# Substitutions in a minibinder against a Eubacteriales thioesterase

The target is a thioesterase family protein from Eubacteriales.

Target sequence: MNELKIGQTISQDYTVTSADLASKLGSGSVDVLATPRLVALMEGVCARMLNTYLPEGITSVGSEVHIKHLAPTVEGVTIHLTAKLIESDGRKFTFEVEASDNVGLISTCTHERASIKRENYLKRVAERAKQ

Starting binder: GEEELYRVLKKVLEIIEEFERKGIKKKEDVLEYGYKLGKEMGKVEVDKELLQAYIYVKVLAEDENFEEEDVEELKESIKKLKKAVEKKIKELEQ

A model of the two together, with the target as the first chain:
């Protein structure tokens, strides 16, 4: 049975598509990987690490993202994402995430996720929507 | 190591038993319980079964919207955690 350990990593390769470009997502006019798409990829890698460890009825939601997008990436380039768990108390999980290409580092990110009980969380969301 | 894990889990069991004895009188008791468990569990890394039982208790205990209807669920989750802790302690004593 695998333990969830501080320092544990998960990695993913991802090849940039035309749908990922800032010009297509509307976050900019240049045909390069959009920062918000990169954020979504980084969150996904962190969430995937947690999914096999969180009990039924509990999931995680993103609470903080601090990203530096250091280099541009064009369509067709494969990037490598690595997320490292650096802190956890079972309720809050903090990750350091890096992305790189064949040239070098393209992005760093510190990401926090919170464990929530899905049912209670959705109840609160519904209550907020009535205000 | 296993010695530290054993000592931490014995403390966790004491915390669980104290909570069972005192019961839930107000919301602040539940929050304090979650804090005490987290302080001890944060010292060690545990197997998936124990981790999941712990996470469920901590998430429920620290839910800002904890209400009277959640009390029975919390009690059930604590029983599951206690069983997981006792199982691991027994394994370590062998």

All structures and effects on binding here are computed predictions, not measurements.

## 1. p.Leu60Phe

Leu60, in binder helix 3, only grazes target Lys117 and Asn120. What happens when it becomes phenylalanine?

The substitution is predicted to be damaging, so the starting design remains the parent. The ring rests against Lys117, but binder Leu51 and Gln52 lose contacts, suggesting that the extra bulk shifts the helix.

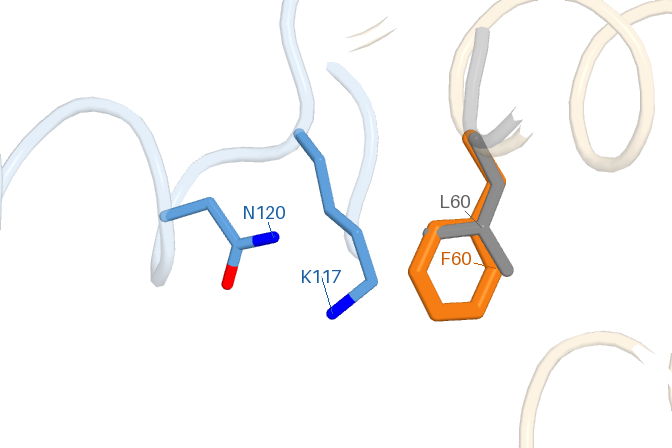
p.Leu60Phe near target Lys117 and Asn120, with the old side chain gray, the new one orange and target residues blue. In every panel, a dashed line is a polar contact in that particular model; a bond that most other predictions lack is treated as absent in the text.

## 2. p.Tyr56Phe

Binder Tyr56, also in helix 3, lies against target Pro55 and Ile58. Does its hydroxyl matter?

Removing it is predicted to be tolerated, with no clear gain, and the parent stays. Phenylalanine keeps both contacts, so the ring probably does the work.

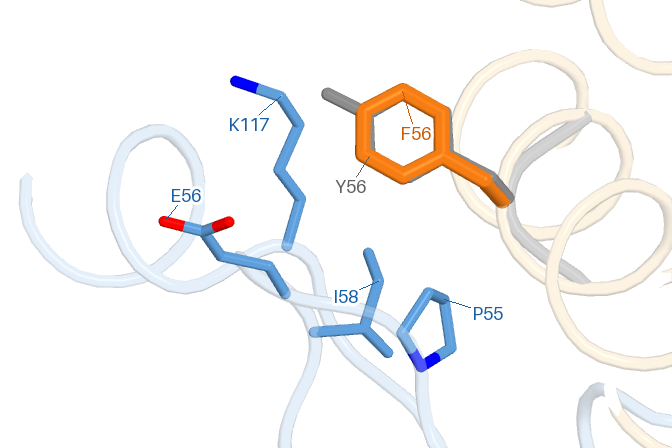
p.Tyr56Phe beside target Pro55 and Ile58.

## 3. p.Gln52Thr/p.Lys58Arg

In helix 3, Gln52 lies along target Tyr53, Leu54 and Pro55, hydrogen-bonding to the backbone there, while binder Lys58 meets target Asp89 and Arg91. How do threonine and arginine compare?

The modelled interface deteriorates sharply. Arg58 gains a salt bridge and a backbone hydrogen bond with Asp89, but Thr52 loses the glutamine's hydrogen bonds. Threonine may be too short, though either substitution could be responsible.

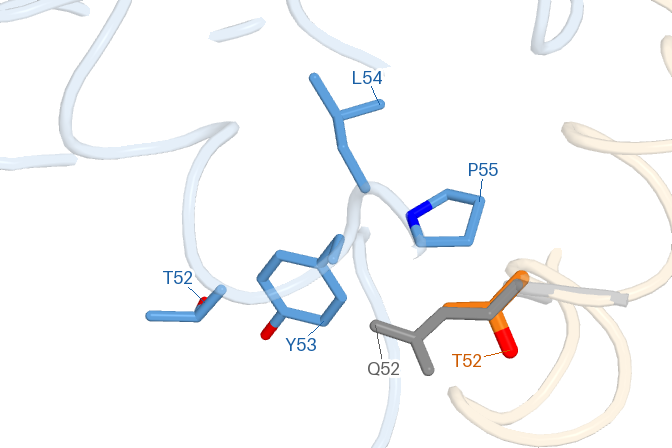
p.Gln52Thr beside target Tyr53, Leu54 and Pro55.

## 4. p.Gly38Val/p.Asn65Asp

Gly38 in binder helix 2 has no lasting target contact, and loop residue Asn65 brushes target Arg124. What follows from adding bulk to one and charge to the other?

The mutant is expected to reduce affinity greatly. Asp65 forms a salt bridge with Arg124, yet binder Glu45, Gln52 and Tyr54 lose contacts. Valine, still off the interface, might disturb the binder's own packing.

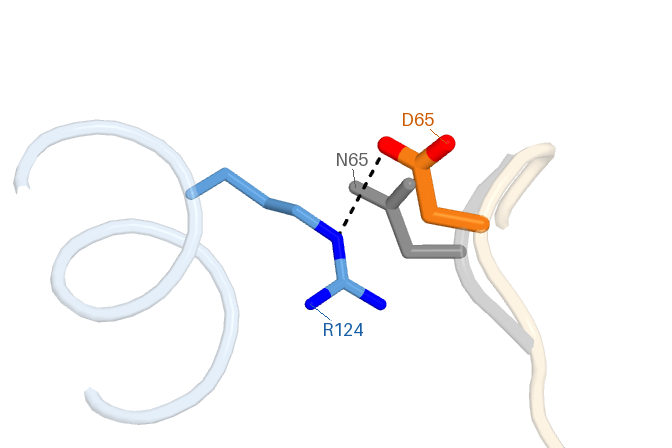
p.Asn65Asp beside target Arg124.

## 5. p.Val59Asp

Val59 in helix 3 nestles among target Ile58, Ser115, Ile116 and Lys117, its backbone hydrogen-bonded to target Arg91. Can aspartate take its place?

This is predicted to be severely damaging, and no reliable bound arrangement emerges. Stripping water from a carboxylate in this partly nonpolar site is probably too costly.

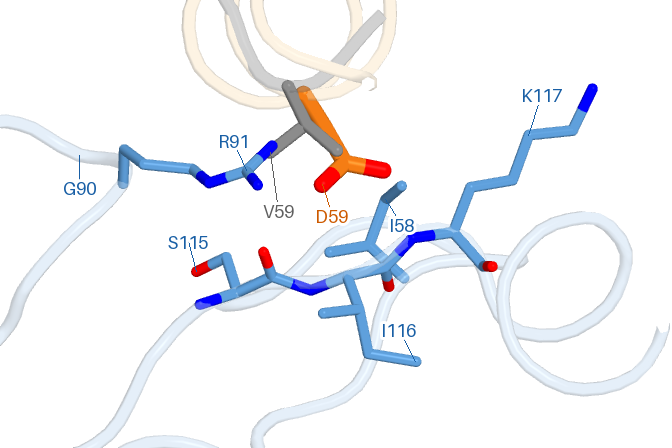
p.Val59Asp laid onto the parent's pose, near target Ile58, Ser115, Ile116 and Lys117.

## 6. p.Lys58Ala/p.Asp63Asn

Binder Lys58 contacts target Asp89 and Arg91, and Asp63, in a binder loop, hydrogen-bonds to target Asn120. What if both lose their charge?

The modelled interface deteriorates. Ala58 retains only the Arg91 contact, and Asn63 loses the hydrogen bond. Either loss may outweigh a new salt bridge from binder Glu62 to Arg91.

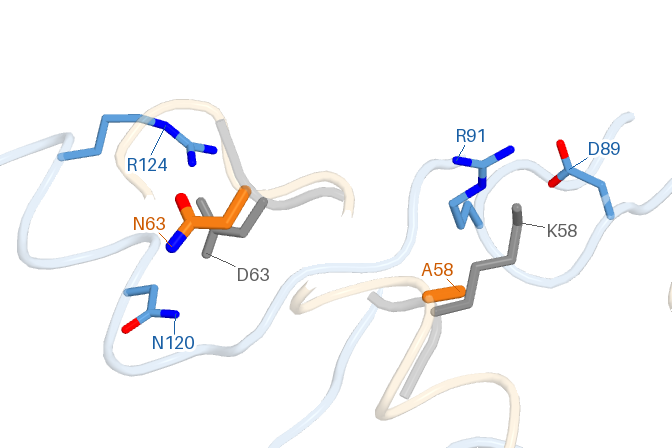
p.Lys58Ala/p.Asp63Asn with target Asp89, Arg91 and Asn120.

## 7. p.Lys58Asn

What if Lys58 alone changes, offering target Asp89 and Arg91 a short amide instead?

The expected result is a large drop in affinity. Asn58 hydrogen-bonds to the Asp89 backbone but no longer lies against either residue. Lysine's long aliphatic stem, and perhaps its charge, seem to matter more than that bond.

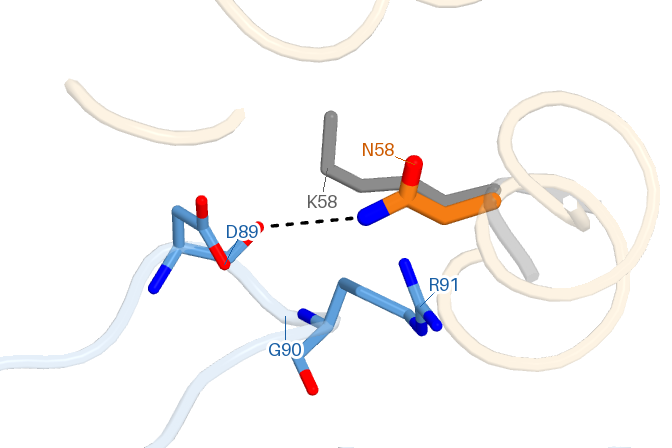
p.Lys58Asn near target Asp89, Gly90 and Arg91.

## 8. p.Gly42Ser

Gly42 in helix 2 makes no persistent contact with the target. Does a serine here make any difference?

It is predicted to be advantageous, and this mutant becomes the parent. Ser42 only skims target Ser88, and binder Gln52 loses its hydrogen bond to target Tyr53, so the contacts do not explain the gain. Replacing a flexible glycine may steady the helix.

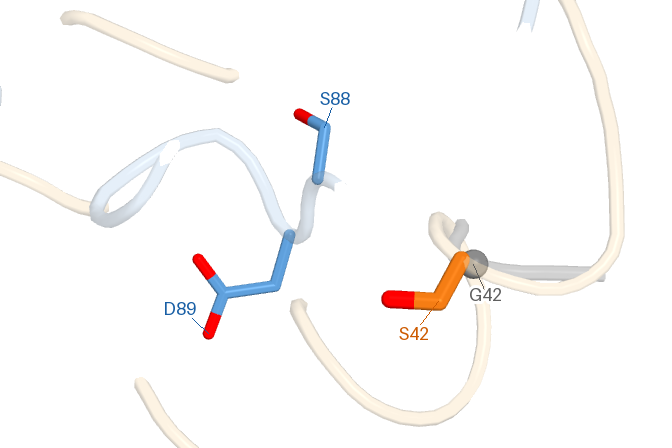
p.Gly42Ser near target Ser88 and Asp89.

## 9. p.Glu62Arg/p.Glu73Leu

Glu62 in helix 3 lightly contacts target Arg91, and Glu73 in helix 4 forms a salt bridge with target Lys117. How does the binder fare without these acids?

The pair is predicted to be highly damaging, leaving no dependable model of the complex. Arginine could repel Arg91 and leucine cannot form the bridge, but their effects are not separated.

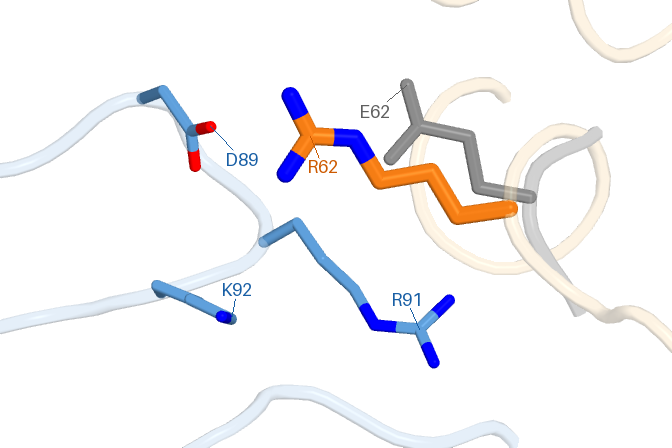
p.Glu62Arg laid onto the parent's pose, near target Asp89, Arg91 and Lys92.

## 10. p.Tyr56Glu

Can glutamate stand in for the binder's Tyr56 ring against target Pro55 and Ile58?

The substitution is expected to reduce affinity. Glu56 still reaches both, but binder Glu45 and Asp63 lose hydrogen bonds. Given the phenylalanine result, this nonpolar patch appears to prefer a ring to a charge.

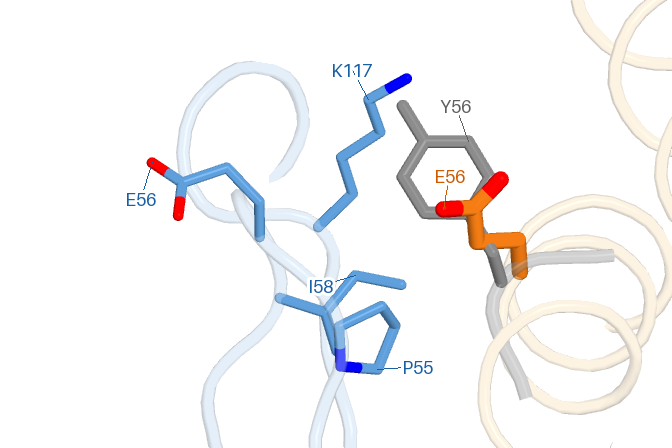
p.Tyr56Glu beside target Pro55, Glu56 and Ile58.

## 11. p.Lys48Glu/p.Lys58Thr

Lys48 in helix 3 hydrogen-bonds to the backbones of target Asn2 and Thr52, while binder Lys58 leans on target Asp89 and Arg91. What comes of replacing both lysines?

Predicted affinity falls steeply, and the binder cannot be placed with confidence. Losing Lys58 may be enough, judging by the asparagine mutant, so the cost of reversing the charge at 48 is unknown.

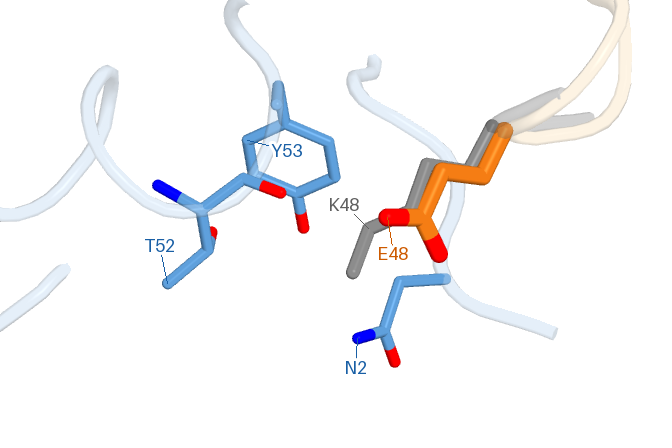
p.Lys48Glu near target Asn2, Thr52 and Tyr53.

## 12. p.Ile55Val/p.Asp63Pro

Ile55 in helix 3 touches target Leu54 and Pro55. In this parent, binder Asp63 hydrogen-bonds to target Asn120 and pairs with target Arg124. What do valine and proline do?

The modelled interface deteriorates markedly. Val55 no longer reaches Leu54, and Pro63 has no stable target contact. Thinner packing, lost polar bonds and a constrained loop could each contribute.

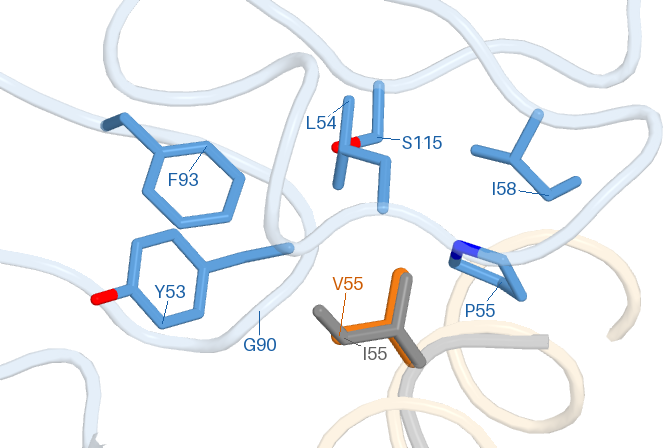
p.Ile55Val near target Leu54, Pro55 and Gly90.

## 13. p.Glu64Asp/p.Asn65Asp

In the binder loop, Glu64 grazes target Arg124 and Asn65 rests against it. How do two aspartates suit this arginine?

They are predicted to be tolerated, and the parent is unchanged. Asp64 makes no regular contact, while Asp65 adds a salt bridge to Arg124. Such a bridge may be worth little where water competes for both charges.

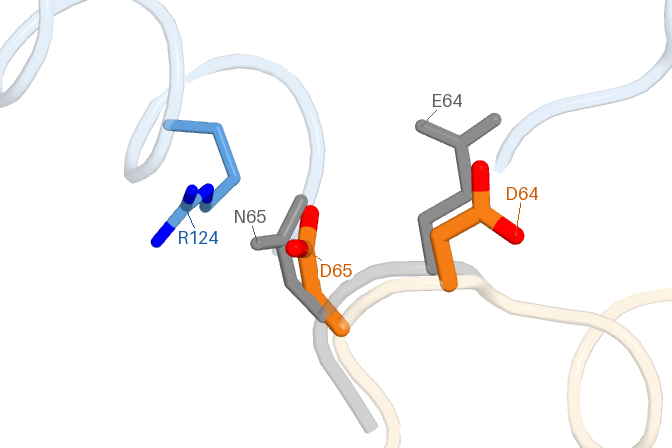
p.Glu64Asp/p.Asn65Asp beside target Arg124.

## 14. p.Ile55Tyr

What if binder Ile55, seated against target Leu54 and Pro55, grows into a tyrosine?

The substitution is predicted to be strongly damaging. The ring additionally reaches target Gly90 and Phe93, but binder Glu45, Leu51 and Lys58 lose contacts. It probably wedges the neighboring surfaces apart.

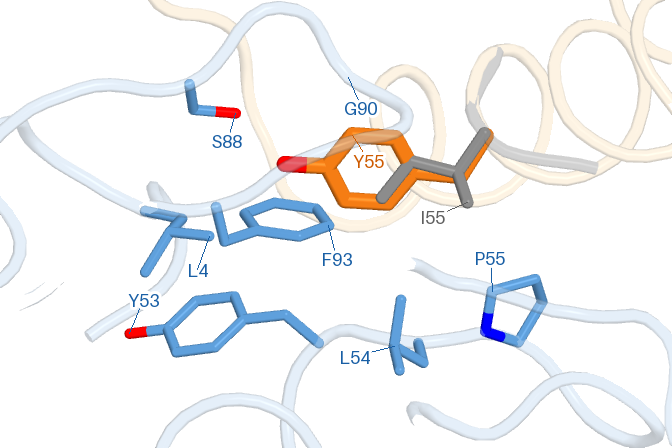
p.Ile55Tyr among target Leu54, Pro55, Gly90 and Phe93.

## 15. p.Asp47Glu/p.Asp63Gln

In the binder's loops, Asp47 hardly reaches target Asn2 and Glu3, while Asp63 bonds with target Asn120 and Arg124. What happens when both side chains lengthen?

The mutant is expected to enhance affinity and becomes the parent. Glu47 settles against Asn2, and Gln63 keeps the Asn120 hydrogen bond while giving up the Arg124 salt bridge. Longer reach may help, though neither substitution can be credited alone.

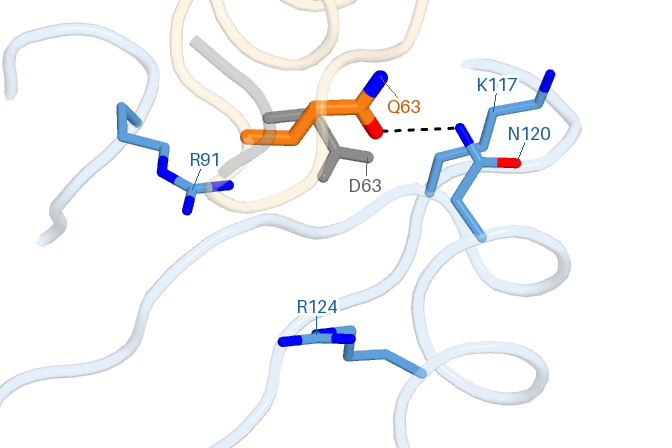
p.Asp63Gln near target Asn120 and Arg124.

## 16. p.Ser42His/p.Glu73Lys

Binder Ser42 brushes target Ser88 and Asp89, and binder Glu73 pairs with target Lys117. How do histidine and lysine fare?

The modelled interface deteriorates badly. His42 hydrogen-bonds to the Ser88 backbone, but Lys73 puts a positive charge beside Lys117. Turning attraction into repulsion is a plausible cause, although histidine's bulk may also count.

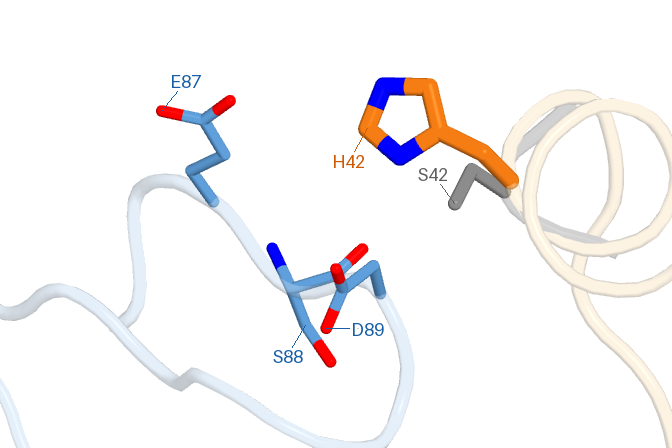
p.Ser42His near target Glu87, Ser88 and Asp89.

## 17. p.Val59Ala

Binder Val59 contacts target Ile58, Ser115, Ile116 and Lys117. Is alanine enough here?

It is predicted to be tolerated, but without a clear gain the parent keeps valine. Ala59 holds on to Ile58 and Ser115, and binder Tyr54 and Lys58 now meet target Gly90. Compared with aspartate, this suggests that staying nonpolar matters more than filling the site.

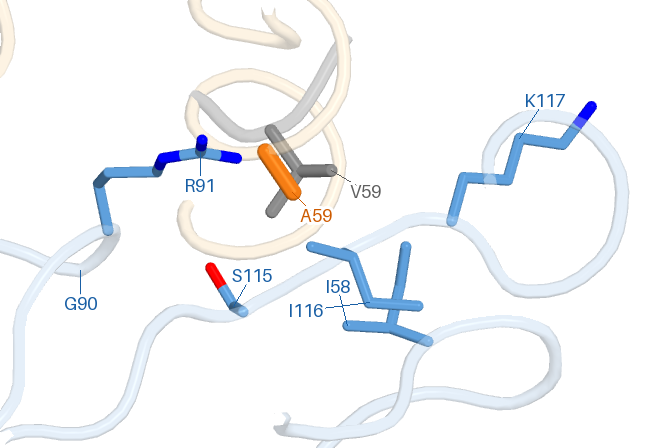
p.Val59Ala among target Ile58, Ser115, Ile116 and Lys117.

## 18. p.Gln52Asn/p.Glu73Asp

Binder Gln52 runs along target Tyr53 to Pro55, hydrogen-bonding to the Leu54 backbone, while binder Glu73 bridges to target Lys117. What does shortening each by one methylene do?

It is expected to reduce affinity sharply. Asp73 keeps the salt bridge, whereas Asn52 retains only the Pro55 contact. As with threonine, lost reach at 52 is the likelier cause, though neither mutant isolates it.

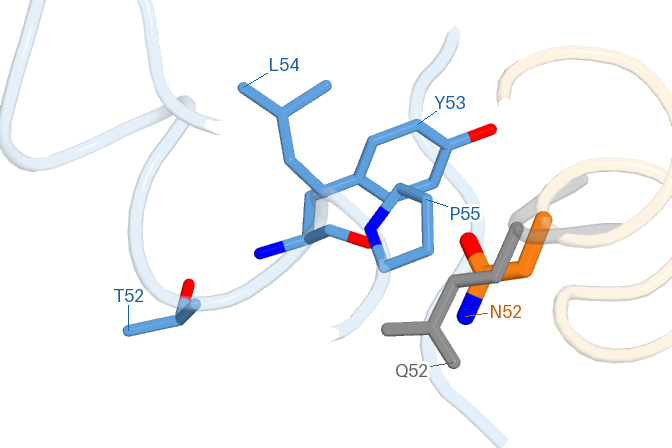
p.Gln52Asn beside target Tyr53, Leu54 and Pro55.

## 19. p.Val46Tyr/p.Ile55Tyr

Val46, in a binder loop, skims target Asn2, Glu3 and Leu4, and binder Ile55 meets target Leu54, Pro55 and Gly90. What do tyrosines at both positions bring?

The pair is predicted to be very damaging. Tyr46 stays peripheral, Tyr55 trades Pro55 for target Phe93, and binder Glu45, Leu51 and Tyr54 lose contacts. Crowding at 55 probably dominates, as in the single mutant.

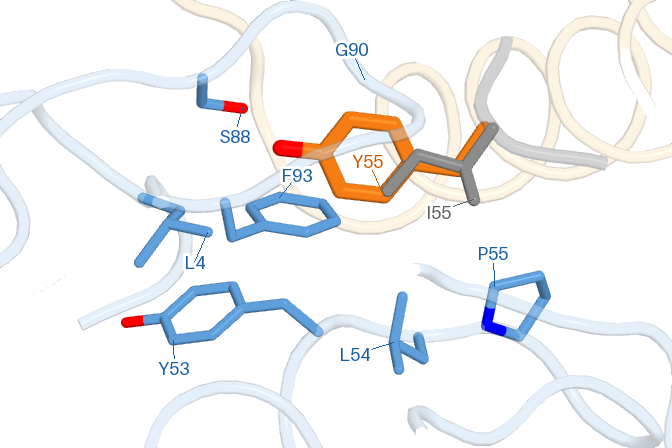
p.Ile55Tyr near target Leu54, Gly90 and Phe93.

## What this target wants from a binder

The best design carries p.Gly42Ser/p.Asp47Glu/p.Asp63Gln. Its interface is confidently modelled and is predicted to improve on the start.

Final binder: GEEELYRVLKKVLEIIEEFERKGIKKKEDVLEYGYKLGKEMSKVEVEKELLQAYIYVKVLAEQENFEEEDVEELKESIKKLKKAVEKKIKELEQ

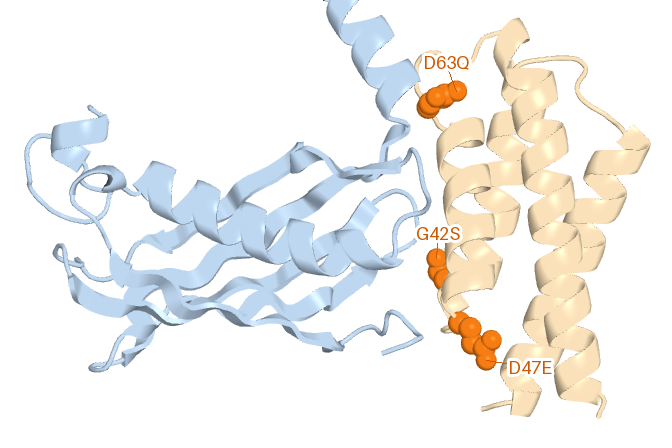
The final complex, with the target pale blue, the binder pale orange and the substituted side chains as orange spheres.

The predictions favor an interface carried by binder helix 3. Against target Tyr53 to Ile58, they favor a long amide at 52, a medium aliphatic side chain at 55 and an aromatic ring at 56. Position 58 appears best as lysine, beside target Arg91, and 59 as a small nonpolar residue. Around this core, they favor serine at 42, glutamate at 47 together with glutamine at 63, and an acid at 73 facing target Lys117.

They argue against acids at binder positions 56 and 59, aromatic bulk at 55 and 60 and, less certainly, shorter side chains at 52 or positive charges facing target Arg91 and Lys117. In these models, a new salt bridge or hydrogen bond seldom makes up for disturbing the fit of helix 3.